Target, acyl-coenzyme A thioesterase PaaI from Pelotomaculum: MPDMEKIKEKISTDPFASMLGVRFDELGEGYVKLSMQVRDDMLNFNGSMHGGVIFSFADIAFSAASNSHGTVAVALHADITYLKAVPPGSTLIATGVEKNRTRRTGLYSINIDDADGNHIAVFQGVVYRMDQPLF

Starting antibody Fv, numbered sequentially along each chain: VH: EVQLQQSGPELVKPGASVKISCKASGYTFTNYAMNWVKQSHGKNLEWIGLIYVKWDITRYNQKFKGKATLTVDKSSRTAYMELLSLTSEDSAVYYCARVDYAKLASDVWGAGTTVTVSS VL: DIQMTQTTSSLSASLGDRVTISCRASQDVGKYLHWYQQKPDGTVNLLIFYASNLHSGVPSRFSGSGSGTDYSLTISNLEQEDIATYFCQQTKDDPYTFGGGTKLEIK

A model of the two together, with the target as the first chain:
């Protein structure tokens, strides 16, 4: 039986997430809530938060939600739509939910919002689910 | 080519306020933040705060909250710092310094503005 | 607050010497460590950003090293124009803080 605490520990020790300063606020089967502070070194050359960092934040949520069942899941497809520019000092919140899961596939929706409730981006991703335990 | 031109020296009385200007040239003003730094006794450097020019959003060293107010005028490409309720402890050289987000360091500094508070 | 300590406040050296200036942080500042040069006339120049990266236009005789809490600025082949006070700064956490400075003189 998958041990949810071991799954949470594995997923939340992601080195890339740690580098970005991502907090894993909630993690359940097919569900994740993350938060991240916008740092000055995440801004683009126009002084707005880099879209690549927003994508990376959404991707970490996507990875967490899709691997939360204790089976290795790897990305097949991901897309993002950016809705609003983000100033420095903002707190971003990623909420990831599983929309569908089969033996071999999973579909995930990630919403990126700020602390004021503004919609920043929407992300959708598909994973391939492998016959491999996460640990 | 990139320059920050600060306003001239100020001699002020205790309890007064002063507003220091920092005019930027040679770059896109809104693409950078502006730091303000206090230098006491020709040696000690203290970060006062920074303003994100594009967003008109400020971050302050807690020590300087209520003492300093940072603003920008985008049309004249000028940053300002106002110091309130001056005391002899506010006598110092004050620098504006551009922040490059790629380095998180101040890559261009003004020449400094000397503020002297005389009793 | 993260305290930045430069224990050597003043340093004398000869032209052509190699000098090393130390900076210690009260906690891990990672890459967020920078070095500035303040000339006697008050002019401030960025030398090194992110601990070891040479700022554009700075002579290669300047180099930075270190990680965690211990950082160094090295000036090789010392020249007259290097008479200045050298400051480290951390930008990992607010408030940003500077070291107390190391004044370099040529004897």
């Amino acid at each position: 039986m998958p041990d949810m605490e071991k799954i949470k520990e594995k997923i939340s020790t992601d080195p890339f997430a740690s580098m970005l300063g991502v907090r894993f606020d909630e993690l359940g089967e097919g569900y994740v809530k993350l938060s991240m502070q916008v740092r000055d070194d995440m801004l683009n050359f126009n002084g707005s938060m880099h879209g690549g960092v927003i994508f990376s934040f959404a991707d970490i949520a996507f990875s967490a939600a899709s691997n939360s069942h204790g089976t290795v899941a790897v990305a097949l497809h991901a897309d993002i739509t950016y809705l609003k520019a983000v100033p420095p000092g903002s707190t971003l919140i990623a909420t990831g939910v599983e929309k569908n899961r089969t033996r071999r596939t999973g579909l995930y929706s990630i919403n990126i919002d700020d602390a004021d409730g503004n919609h920043i981006a929407v992300f959708q991703g598909v994973v391939y689910r492998m016959d491999q335990p996460l640990f | 080519e990139v320059q920050l031109q600060q306003s001239g020296p100020e001699l002020v009385k205790p309890g007064a306020s002063v507003k220091i200007s920092c005019k930027a040239s040679g770059y896109t003003f809104t693409n950078y933040a502006m730091n303000w730094v206090k230098q006491s006794h020709g040696k000690n450097l203290e970060w006062i705060g920074l303003i994100y020019v594009k967003w008109d959003i400020t971050r302050y060293n807690q020590k300087f909250k209520g003492k300093a107010t940072l603003t920008v005028d985008k049309s004249s490409r000028t940053a300002y710092m106002e110091l309130l309720s001056l005391t002899s402890e506010d006598s110092a050289v004050y620098y504006c310094a551009r922040v490059d987000y790629a380095k998180l360091a101040s890559d261009v500094w003004g020449a400094g503005t000397t503020v002297t508070v005389s009793s | 607050d993260i305290q930045m300590t430069q224990t050597t406040s003043s340093l004398s050296a000869s032209l052509g010497d190699r000098v090393t200036i130390s900076c210690r942080a009260s906690q891990d500042v990672g890459k967020y460590l920078h070095w500035y040069q303040q000339k006697p006339d008050g002019t401030v120049n960025l030398l090194i950003f992110y601990a070891s990266n040479l700022h554009s236009g700075v002579p290669s005789r300047f180099s930075g090293s270190g990680s965690g809490t211990d950082y160094s600025l090295t000036i090789s082949n010392l020249e007259q124009e290097d008479i200045a006070t050298y400051f480290c700064q951390q930008t990992k956490d607010d408030p940003y803080t500077f070291g107390g400075g190391t004044k370099l003189e040529i004897k």

All structures and binding outcomes here were computed predictions, not measurements.

## Step 1: heavy 101

Heavy Y101->R replaced a CDR-H3 ring that lay against target L43 and G47. Once it was made, the predicted interaction was severely undermined, and the starting design remained the current lead. No reliable pose emerged; a flexible, charged side chain probably suited this uncharged patch poorly.

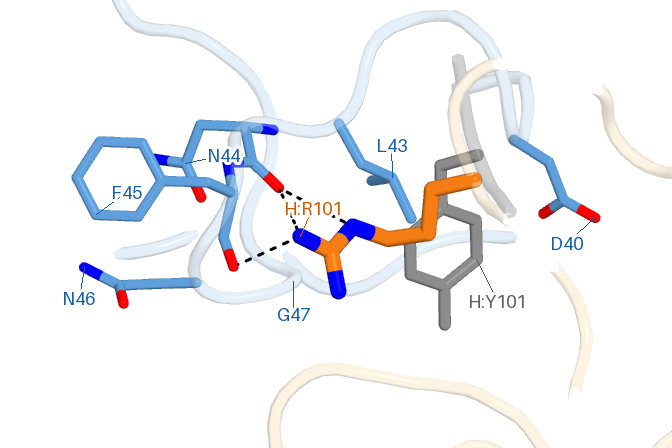
Heavy Y101->R near target L43 and G47, with the old side chain gray, the new one orange and target residues blue. Dashes in these pictures mark polar contacts in a single prediction; only those that persist from model to model count as bonds in the text.

## Step 2: heavy 57, light 32

Heavy I57->M changed a contact with target P87, and light Y32->D replaced a hydrogen-bond partner of target D41. When both were introduced, predicted binding weakened sharply. The model could not place the binder confidently, but an aspartate beside target D41 may have been repelled.

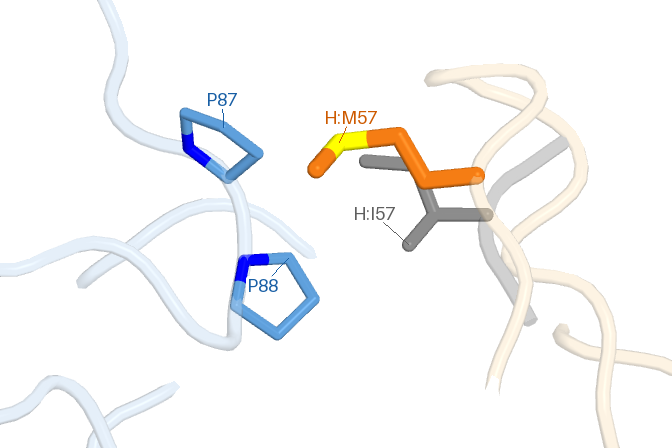
Heavy I57->M near target P87 and P88.

## Step 3: heavy 54 and 101, light 96

Heavy K54->Y replaced a lysine hydrogen-bonded to target S48 and the N46 backbone. Heavy Y101->K removed the ring on target L43 and G47, and light Y96->V altered a residue grazing target D40. The binder bearing all three was predicted to fall far short of the current lead. Its pose was uncertain, with the lost heavy-chain ring one plausible cause.

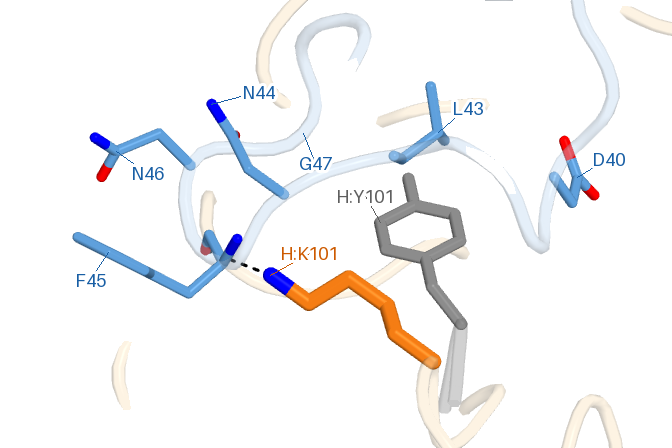
Heavy Y101->K near target L43 and G47.

## Step 4: heavy 101 and 104, light 32

Heavy Y101->G removed the same ring, heavy L104->I reshaped a contact with target D40 and D41, and light Y32->Q replaced the tyrosine bonded to D41. The prediction classed this mutant as strongly affinity-reducing. No dependable pose resulted; glycine likely left target L43 uncovered and loosened the loop.

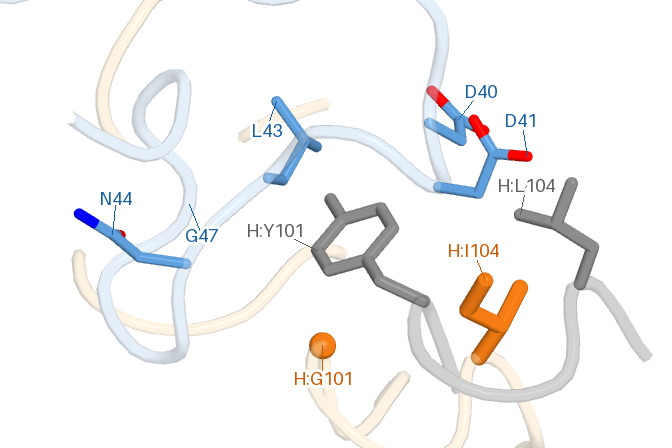
Heavy Y101->G and L104->I near target D40, D41, L43 and G47.

## Step 5: heavy 31 and 52, light 31

Heavy N31->D and Y52->E replaced residues hydrogen-bonded to the target's F45 backbone and D40, respectively; the tyrosine also touched target P88. Light K31->N altered a marginal contact with target D41. With these substitutions, modelled binding came out far weaker than for the current lead. The complex was poorly defined, perhaps because the added carboxylates faced an already acidic site.

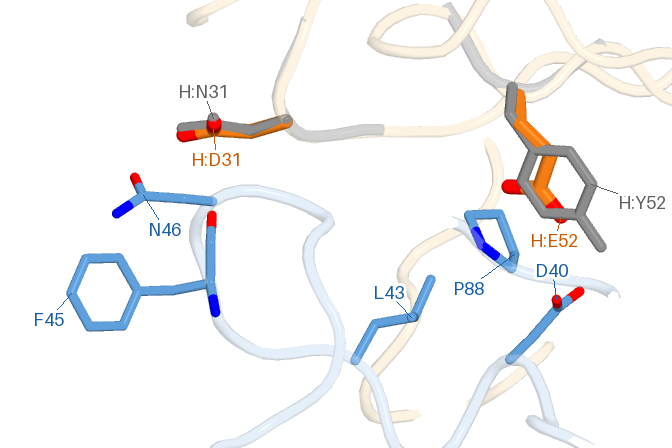
Heavy Y52->E and N31->D, laid onto the earlier design's pose, near target D40, F45 and P88.

## Step 6: heavy 102, light 96

Heavy A102->M lengthened a residue with no consistent target contact, and light Y96->K replaced one that skimmed target D40. Once both were made, the predicted interaction was strengthened, and this became the current lead.

Heavy M102 reached target N44 and F45, while light K96 only brushed D40. Heavy Y101 gained packing against target N46, and light Y32 against target D41. Methionine's reach probably helped, although the two substitutions were not separated.

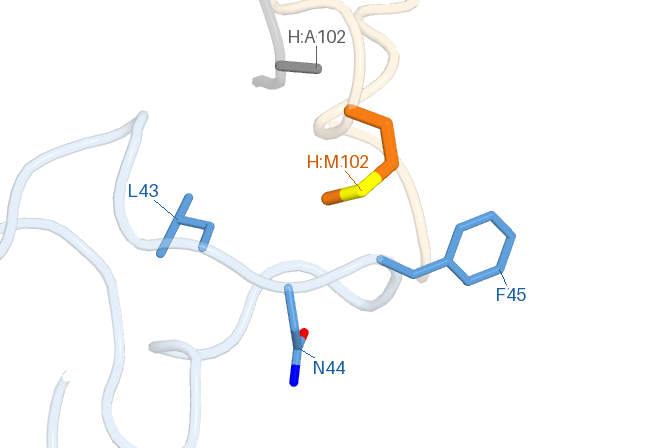
Heavy A102->M near target N44 and F45.

## Step 7: heavy 55

Heavy W55->Q replaced a CDR-H2 tryptophan that hydrogen-bonded to the target's G47 backbone and covered S48 and A85 through P88. When it was introduced, predicted binding dropped steeply, leaving no credible pose. Glutamine could donate a hydrogen bond but presumably could not replace the indole's broad nonpolar face.

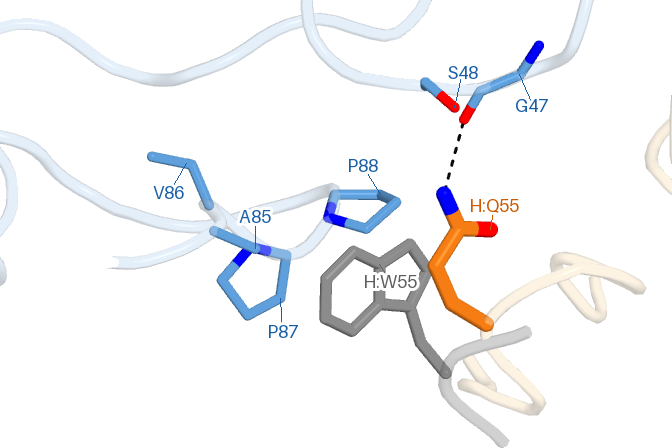
Heavy W55->Q near target G47, S48 and A85 through P88.

## Step 8: heavy 54 and 101

Heavy K54->N shortened a residue bonded to the target's N46 backbone, and heavy Y101->F took the hydroxyl off the ring on target L43, N46 and G47. The binder bearing both underperformed the current lead in the prediction.

Heavy F101 kept the ring's contacts, but heavy N54 made no lasting contact, and heavy M102 lost target N44. Asparagine may have been too short, though the missing hydroxyl could also have mattered.

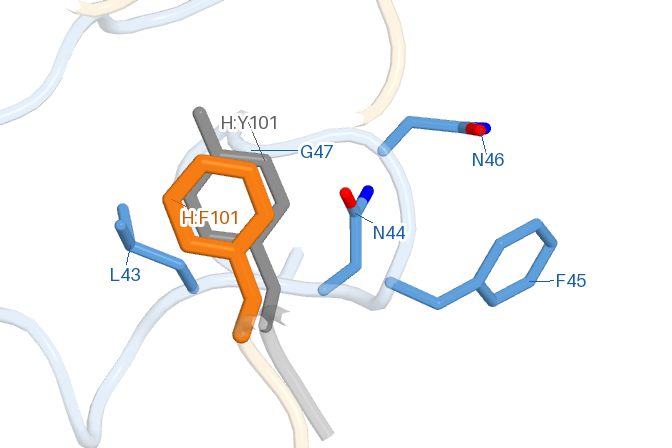
Heavy Y101->F near target L43, N46 and G47.

## Step 9: heavy 101 and 104

Heavy Y101->Q replaced that ring, and heavy L104->K replaced the leucine against target D40 and D41. This mutant was predicted to be strongly affinity-reducing. It had no trustworthy pose, which suggested that any attraction between lysine and the aspartates could not offset lost packing.

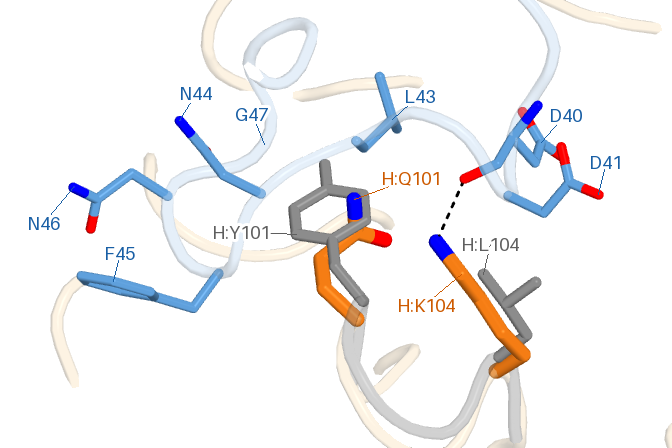
Heavy Y101->Q and L104->K near target D40, D41 and L43.

## Step 10: heavy 52, 57 and 59

Heavy Y52->A, I57->T and R59->K changed, respectively, a ring on target D40 and P88, a contact with P87 and a salt bridge to D40. With all three, computed binding came out far below the current lead's. The pose was unresolved; the smaller side chains probably stripped too much surface from CDR-H2.

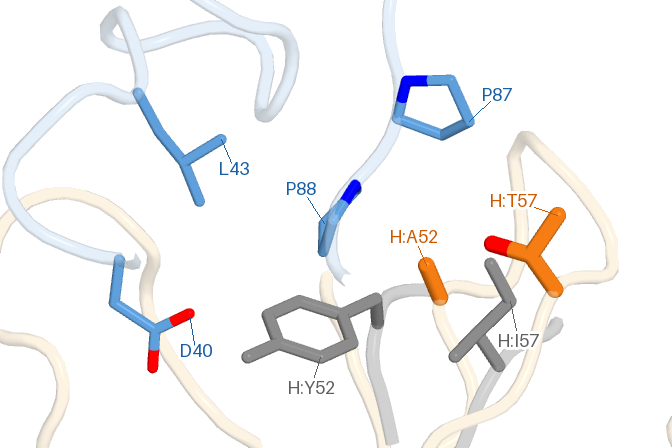
Heavy Y52->A and I57->T near target D40, P87 and P88.

## Step 11: heavy 52

Heavy Y52->F removed the hydroxyl from a ring that hydrogen-bonded to target D40 and rested on D40 and P88. Once it was made, the modelled interaction was strengthened, and the substitution was carried forward.

Heavy F52 touched only target P88. Target D40 now formed a salt bridge with light K96, though it also sat near the like-charged light D94. Losing the hydroxyl may have freed the aspartate for a better partner.

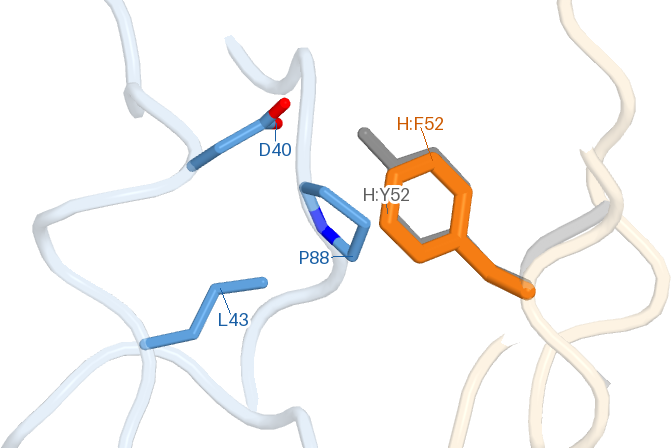
Heavy Y52->F near target D40 and P88.

## Step 12: heavy 31 and 59

Heavy N31->Y enlarged a residue by then hydrogen-bonded to target N46, and heavy R59->T removed an arginine paired with target D40. When they were introduced, predicted binding weakened greatly. No reliable contacts could be read; crowding near target N46 and less positive charge near D40 were both possible causes.

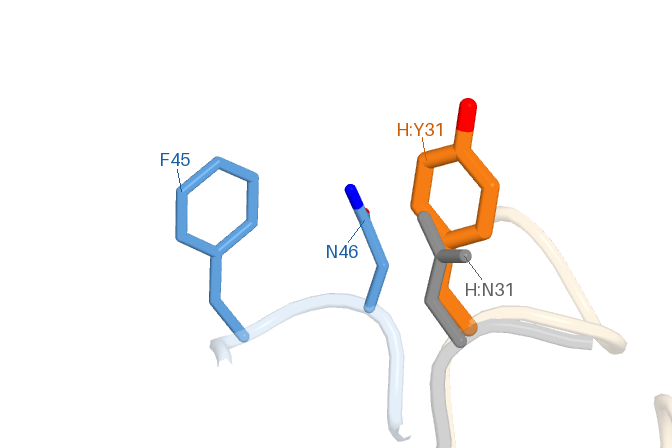
Heavy N31->Y, laid onto the earlier design's pose, near target F45 and N46.

## Step 13: heavy 104

Heavy L104->M exchanged the leucine against target D40 and D41. The binder bearing it was predicted to perform like the current lead, which was retained. Methionine made the same contacts, so either nonpolar side chain seemed adequate.

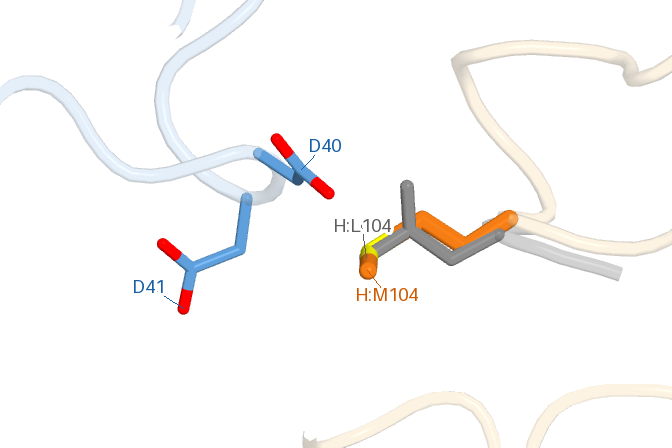
Heavy L104->M near target D40 and D41.

## Step 14: heavy 57 and 99, light 94

Heavy I57->L altered a contact with target P87, heavy V99->I changed a residue without stable target contact, and light D94->Y replaced the acid near target D40. The prediction classed this mutant as affinity-enhancing, and it became the current lead.

Light Y94 lay against target D40 and hydrogen-bonded to it. Heavy L57 met target P88, which heavy W55 no longer touched, and heavy R59 lost its salt bridge. Trading repulsion for a hydrogen bond plausibly helped, but no substitution was tested alone.

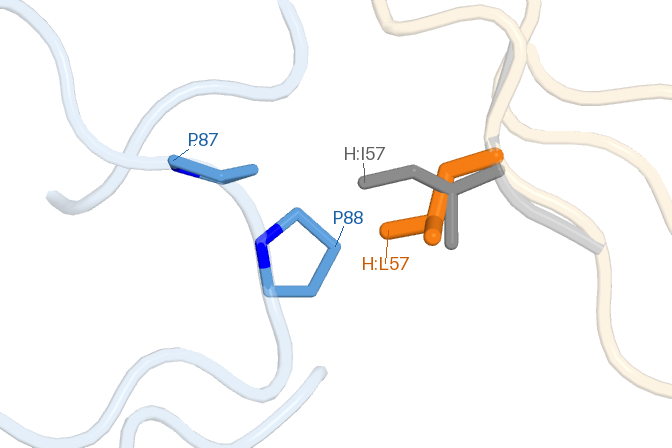
Heavy I57->L near target P87 and P88.

## Step 15: heavy 52 and 101, light 32

Heavy F52->W enlarged the ring on target P88, heavy Y101->F trimmed the one on target L43 and F45 through G47, and light Y32->W replaced the hydrogen-bond partner of target D41. With these, predicted binding came out much weaker than for the current lead.

Heavy W52 added contacts with target D40 and L43, but heavy F101 lost target F45, and light W32 touched D41 without a hydrogen bond. The extra bulk apparently did not make up for those losses.

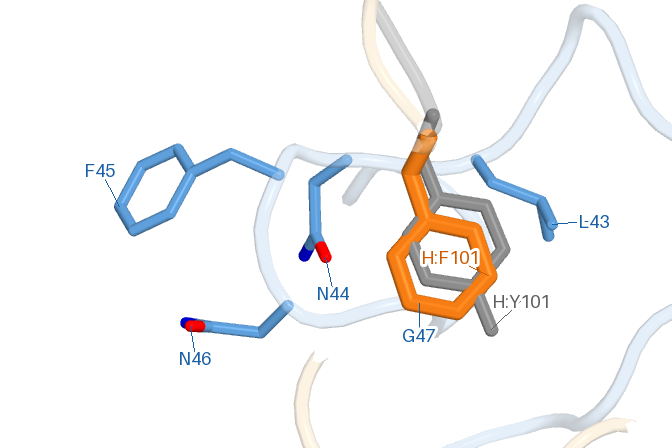
Heavy Y101->F near target L43 and F45 through G47.

## Step 16: heavy 102 and 105

Heavy M102->A reverted the residue on target N44 and F45, and heavy A105->G changed one with no persistent target contact. Once both were made, the predicted interaction was undermined, and neither was kept. Neither new residue engaged the target, consistent with a role for methionine's packing, though glycine may also have loosened CDR-H3.

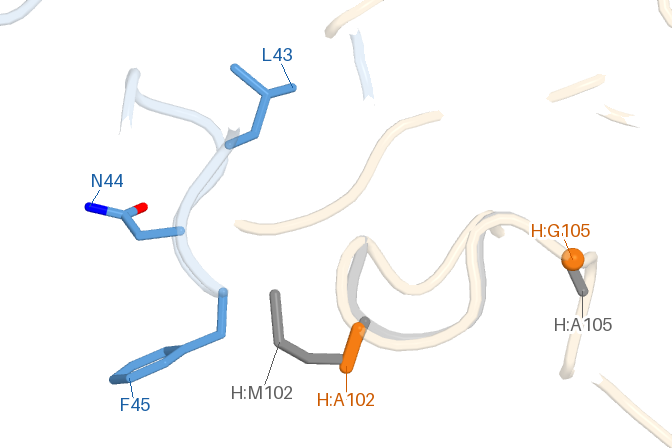
Heavy M102->A and A105->G near target N44 and F45.

## What the predictions favored

The best design came from step 14 and was predicted to bind far better than the start. It carried heavy Y52->F, I57->L, V99->I and A102->M, with light D94->Y and Y96->K.

Final sequence: VH: EVQLQQSGPELVKPGASVKISCKASGYTFTNYAMNWVKQSHGKNLEWIGLIFVKWDLTRYNQKFKGKATLTVDKSSRTAYMELLSLTSEDSAVYYCARIDYMKLASDVWGAGTTVTVSS VL: DIQMTQTTSSLSASLGDRVTISCRASQDVGKYLHWYQQKPDGTVNLLIFYASNLHSGVPSRFSGSGSGTDYSLTISNLEQEDIATYFCQQTKDYPKTFGGGTKLEIK

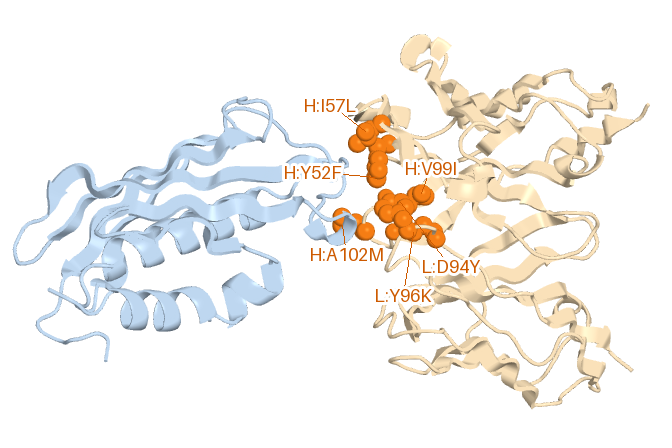
The final complex, with the target pale blue, the binder pale orange and side chains that differ from the start as orange spheres.

The predictions favored broad aromatic and nonpolar contact with two target loops. Heavy Y101 and M102 covered the L43 to G47 stretch, where heavy N31 and K54 hydrogen-bonded to target N46. Heavy W55, F52 and L57 covered target A85 to P88. At the target's acidic pair, the favored arrangement had light K96 and Y94 bonding to D40, light Y32 bonding to D41, and leucine or methionine at heavy 104.

The predictions argued against acids near target D40 and D41, and against giving up heavy W55. Every variant lacking heavy Y101 or light Y32 also fared worse, though most carried other substitutions. Heavy 52 did best as phenylalanine, which left target D40 to its light-chain partners.